User: Here is an antibody Fv designed against an HTH cro/C1-type domain-containing protein from Bifidobacterium.

Target: MTNKQSMADRWIGATVSRLLKEDGYKYSDMARRMRMPYSTFSAKRHGRSPFSFPEIYAICLITGRDPAEFVPPKSHLRLLPKHPGK

Starting design: VH: QVQLVQSGAEVKKPGASVKVSCKASGYTFTYSMIHWVRQAPGQGLEWMGYIIPIGNIIEYNQKFKDRVTMTRDTSTSTVYMELSSLRSEDTAVYYCARIERFEDGFAYWGQGTLVTVSS VL: DVVMTQSPLSLPVTLGQPASISCRSSQSLLSPRGENHIHWFQQRPGQSPRRLIYKASNRDSGVPDRFSGSGSGTDFTLKISRVEAEDVGVYYCSQDLLGPLTFGGGTKVEIK

How does it sit?

Reply: All structures and effects here are predictions, with no measurements behind them. Numbering is sequential along each chain, and residues not marked VH or VL are the target's.

VH covers a largely hydrophobic helical patch. VH Tyr31 rests on Phe53 and Tyr57, VH Ile52 on Leu61 and Ile62, and VH Phe102 on Tyr57, Cys60 and Leu61. VH Glu59 forms a salt bridge with Arg33, while VL's CDR-L1 reaches Glu22 and Arg65.

User: What do VH p.Ser32Asp and p.Ile52Tyr do together?

Reply: Predicted binding is much weaker, and no reliable pose emerges. VH Ser32 only grazes Leu61, but VH Ile52 lies against it and Ile62. Either the charge or the bulky ring might fit poorly there.

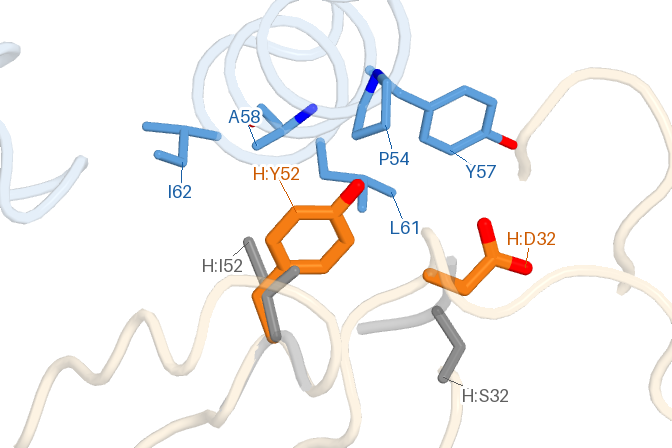
VH p.Ser32Asp and p.Ile52Tyr near Leu61 and Ile62, with old side chains gray, new ones orange and target residues blue. Dashes in these pictures mark polar contacts in a single prediction; the description keeps to bonds found in a majority of the models.

User: And VL p.Ser31Thr?

Reply: Predicted affinity is much higher, making this the best design so far. Serine has no steady contact, whereas threonine packs against Asp23, as VL Arg33 now does too. The extra methyl may help seat CDR-L1.

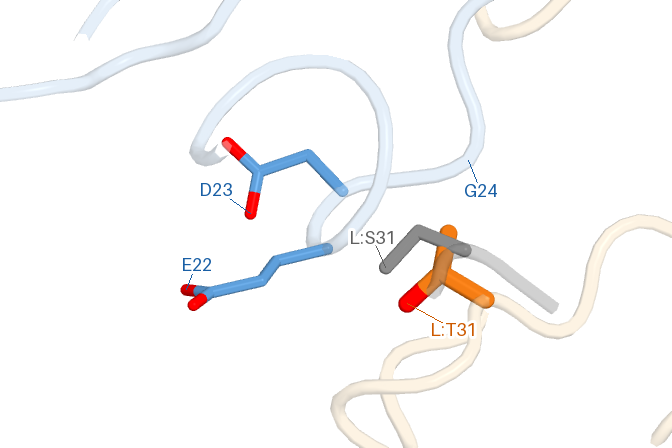
VL p.Ser31Thr beside Glu22, Asp23 and Gly24.

User: On that background, what about VH p.Glu100Asp?

Reply: It is predicted to be harmless, without gain, and is not kept. Shortening this CDR-H3 acid removes only a glancing contact with Leu61.

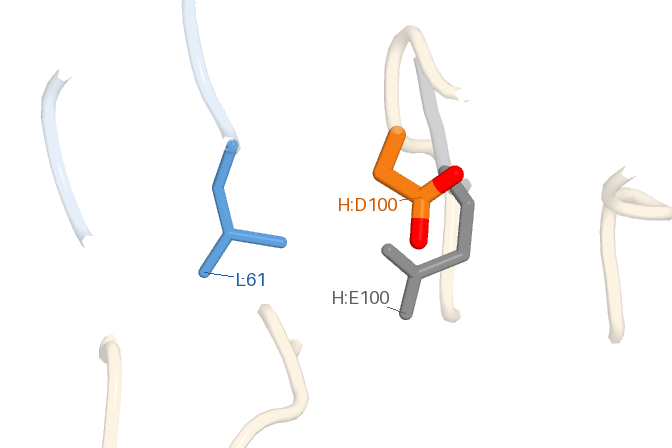
VH p.Glu100Asp near Leu61.

User: VH p.Arg101Gly?

Reply: The mutant ranks about the same, so arginine stays. Glycine gives up hydrogen bonds to Tyr25 and the Ile62 backbone. New packing, of VH Tyr50 on Arg33 and VL Thr31 on Gly24, may compensate.

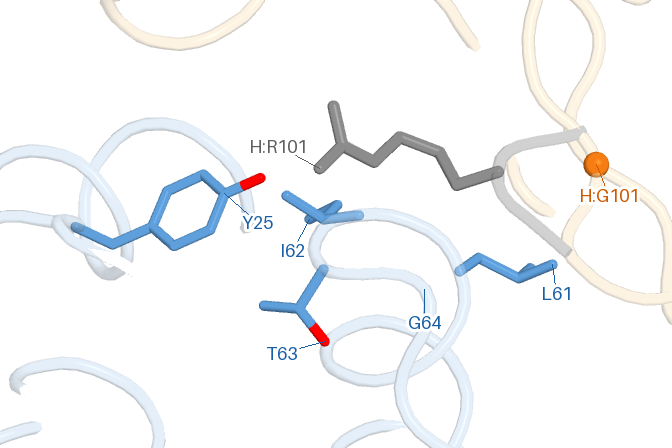
VH p.Arg101Gly near Tyr25 and Ile62.

User: How does VL p.Leu97Asp fare?

Reply: It is predicted to impair binding. This CDR-L3 leucine leans on Tyr25, and its backbone hydrogen-bonds to Arg33. Aspartate holds neither contact and the pose shifts, suggesting that nonpolar packing helps position the loop.

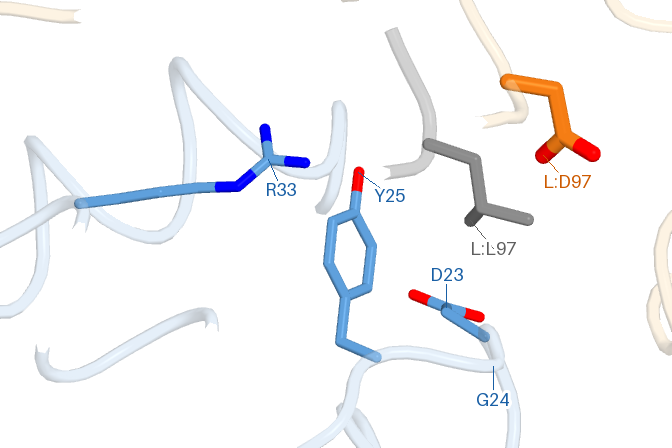
VL p.Leu97Asp near Tyr25 and Arg33.

User: Suppose VH p.Tyr31Asp is combined with VH p.Arg101Gly.

Reply: That mutant ranks far lower. VH Asp31 hydrogen-bonds to Tyr57 where the tyrosine packed against it, and the VH Arg101 contacts disappear again. Since glycine alone is tolerated, trading the aromatic ring for a charge is the likelier cause.

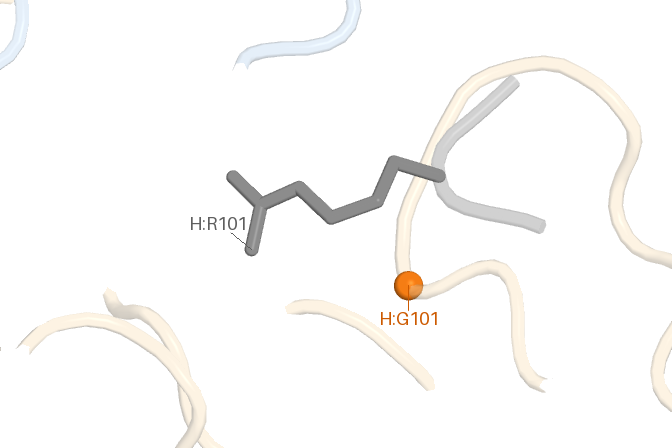
VH p.Arg101Gly, with no target residue close enough to be drawn.

User: What about VH p.Ile52Gly with p.Ile57Val?

Reply: The pair is predicted to be very harmful, leaving no dependable pose. In the best design so far, VH Ile52 contacts Ala58 and Leu61, and VH Ile57 contacts Met34, Glu55 and Ala58. Shrinking both probably strips too much hydrophobic surface from CDR-H2.

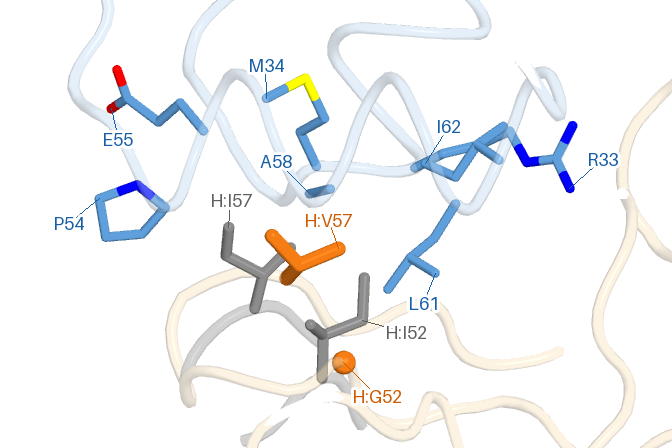
VH p.Ile52Gly and p.Ile57Val near Met34, Ala58 and Leu61.

User: VH p.Phe102Leu?

Reply: Predicted affinity is essentially unchanged, and phenylalanine stays. The ring lies against Cys60, Gly64, Arg65 and Pro67, while leucine finds no steady partner. The contacts do not explain why this costs so little.

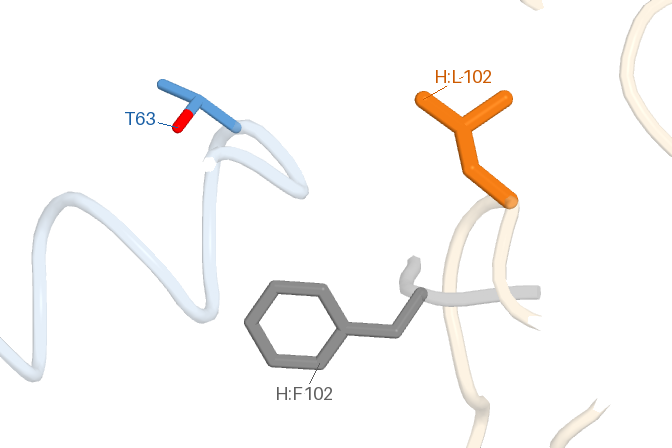
VH p.Phe102Leu near Thr63.

User: And VH p.Tyr50Asp?

Reply: Predicted binding is weaker. The tyrosine hydrogen-bonds to the Arg33 backbone, whereas aspartate, probably too short to reach, makes no lasting contact.

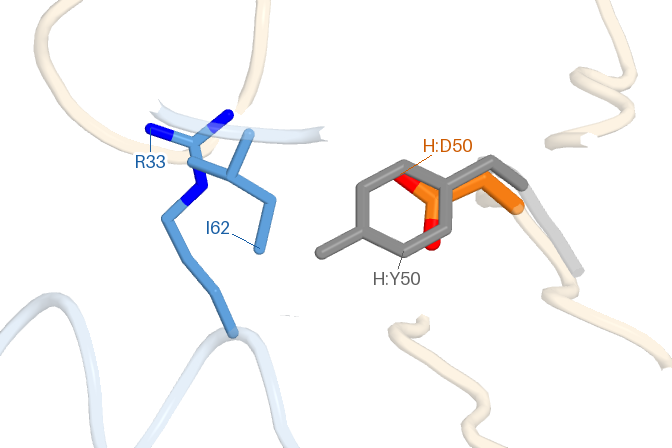
VH p.Tyr50Asp near Arg33 and Ile62.

User: What happens with VL p.Thr31Val and p.His37Phe?

Reply: Predicted affinity is far lower. Valine still meets Asp23, and VL residue 37 goes from brushing Tyr25 to brushing Thr63. CDR-L3 loses a hydrogen bond to Arg33 and some packing on Tyr25. Both replacements remove polar groups, but neither can be singled out.

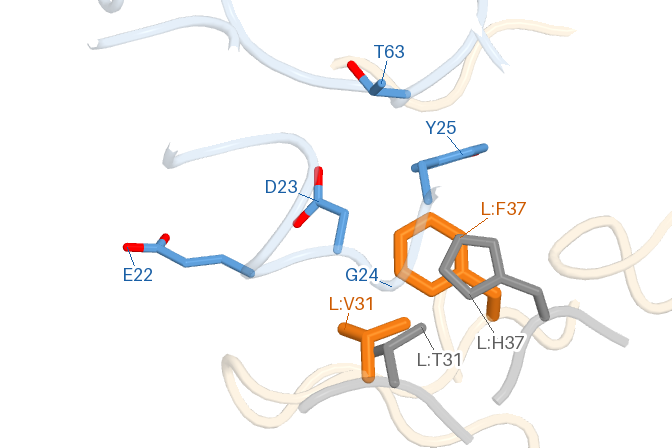
VL p.Thr31Val and p.His37Phe near Asp23, Tyr25 and Thr63.

User: VH p.Glu59Gln?

Reply: It is predicted to improve binding and joins the best design so far. The glutamate, which on this background pairs with Arg32, loses that salt bridge on becoming glutamine, while packing on Arg33 persists. A neutral amide may be cheaper to shield from water, though the contacts alone do not explain the gain.

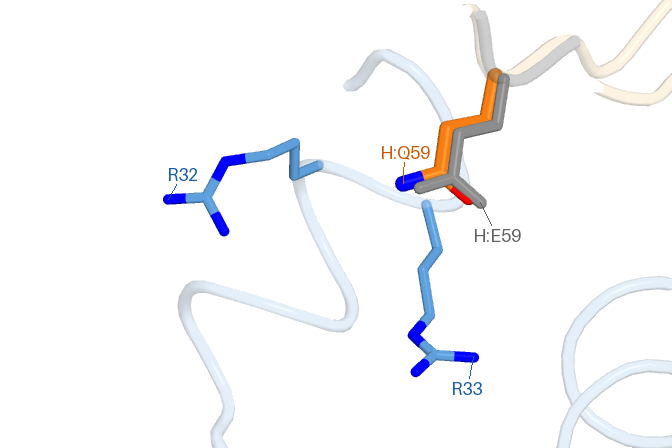
VH p.Glu59Gln beside Arg32 and Arg33.

User: What does adding VH p.Ile57Leu and VL p.Pro100Leu do?

Reply: Predicted binding is stronger, and both are carried forward. VH Leu57 keeps Met34 and exchanges Glu55 and Ala58 for Arg35, to which the VH Asn56 backbone now hydrogen-bonds. VL Leu100 packs on Arg33, where proline had no steady contact, though VH Tyr50 loses its hydrogen bond there. The leucines may suit the arginines' nonpolar stems, but their contributions cannot be separated.

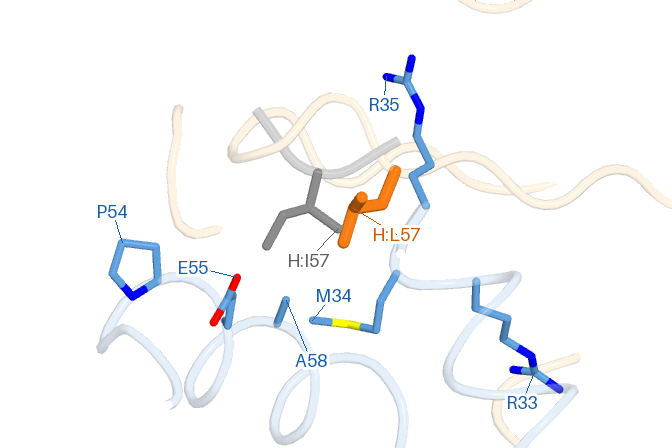
VH p.Ile57Leu near Met34 and Arg35.

User: And VH p.Ser32Ala with VL p.Gly99Asn?

Reply: The mutant ranks about level with the best design so far, so neither is kept. Alanine skims Leu61 as serine does. Asparagine swaps the glycine's backbone hydrogen bond to Tyr25 for bonds to the Leu61 and Ile62 backbone, while VL Leu100 leaves Arg33. Gains and losses seem to cancel.

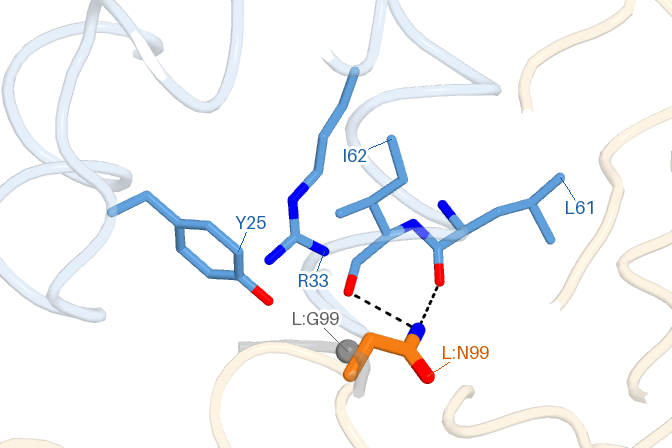
VL p.Gly99Asn near Tyr25, Leu61 and Ile62.

User: VH p.Gln59Pro?

Reply: It is predicted to impair binding severely. Glutamine by now only grazes Arg33, so losing that contact explains little. Proline, with its rigid ring and no backbone NH, may distort the strand supporting CDR-H2.

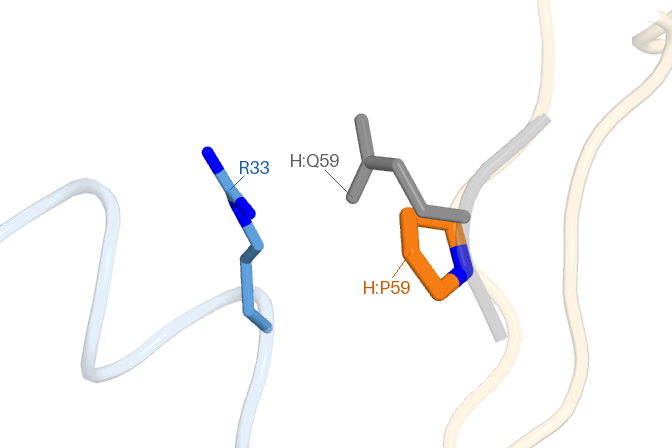
VH p.Gln59Pro near Arg33.

User: How about VH p.Tyr50Phe?

Reply: This ranks lower. Tyrosine lightly touches Arg33 and Ile62, phenylalanine only Ile62, and VL Leu100 also loses its packing on Arg33. Taken with the aspartate result, this suggests that a hydroxyl at the ring's tip matters, even without a steady hydrogen bond.

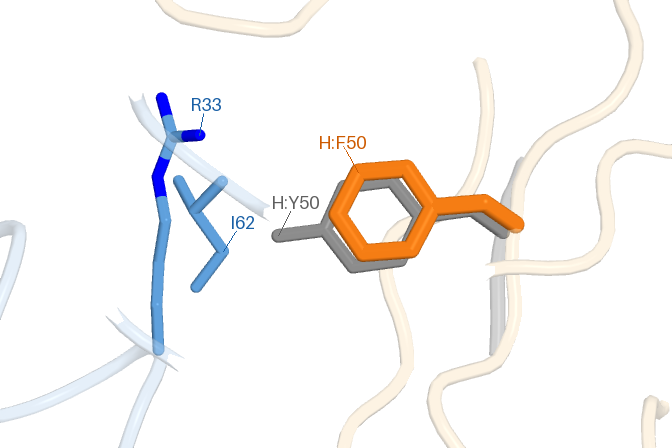
VH p.Tyr50Phe near Arg33 and Ile62.

User: And VH p.Arg101Glu?

Reply: The replacement is predicted to be harmful. Arginine here hydrogen-bonds to the backbone of Ile62 and Thr63, while glutamate merely brushes Gly64, and VH Phe102 slips off Tyr57 and Cys60. Because glycine was tolerated earlier, the likelier problem is a negative charge near backbone carbonyls at the helix end.

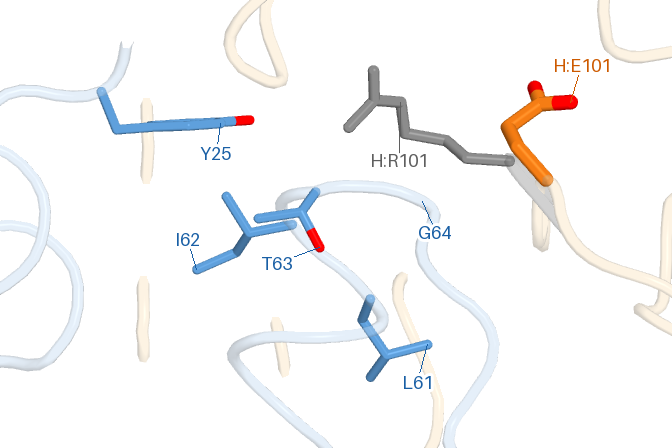
VH p.Arg101Glu near Ile62, Thr63 and Gly64.

User: Which design is best overall, and what does this target want?

Reply: The best combines VH p.Ile57Leu and p.Glu59Gln with VL p.Ser31Thr and p.Pro100Leu. Its predicted binding is much stronger than the starting design's, and its interface is modelled with confidence.

Final design: VH: QVQLVQSGAEVKKPGASVKVSCKASGYTFTYSMIHWVRQAPGQGLEWMGYIIPIGNLIQYNQKFKDRVTMTRDTSTSTVYMELSSLRSEDTAVYYCARIERFEDGFAYWGQGTLVTVSS VL: DVVMTQSPLSLPVTLGQPASISCRSSQSLLTPRGENHIHWFQQRPGQSPRRLIYKASNRDSGVPDRFSGSGSGTDFTLKISRVEAEDVGVYYCSQDLLGLLTFGGGTKVEIK

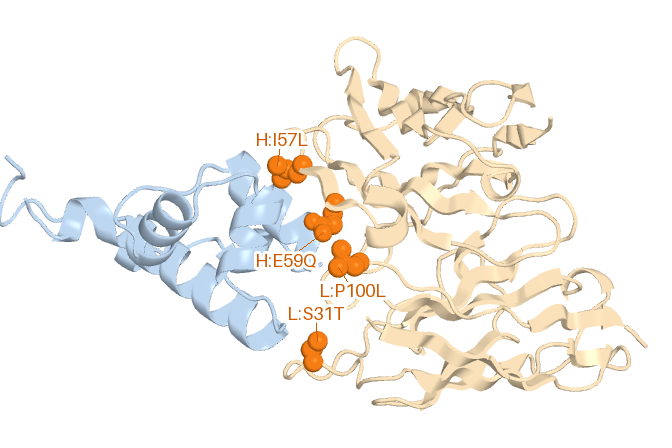
The final complex, with the target pale blue, the binder pale orange and side chains that differ from the start as orange spheres.

The predictions favor aromatic and aliphatic cover for the helical patch: VH Tyr31 on Phe53 and Tyr57, and VH Ile52 on Leu61 and Ile62. Around Arg33, Met34 and Arg35, they favor uncharged side chains: VH Tyr50 with its hydroxyl, VH Gln59, and the pair VH Leu57 and VL Leu100. On the light chain, they also prefer threonine at VL 31, near Asp23, and leucine at VL 97, in the loop that meets Tyr25. CDR-H3 is more forgiving, accepting aspartate at VH 100, glycine at VH 101 or leucine at VH 102.

They disfavor acids at VH 50, VH 101, VL 97 and probably VH 31, as well as proline at VH 59. Large size changes at VH 52 and loss of polarity at VL 31 and VL 37 also look risky, though those appear only in paired replacements.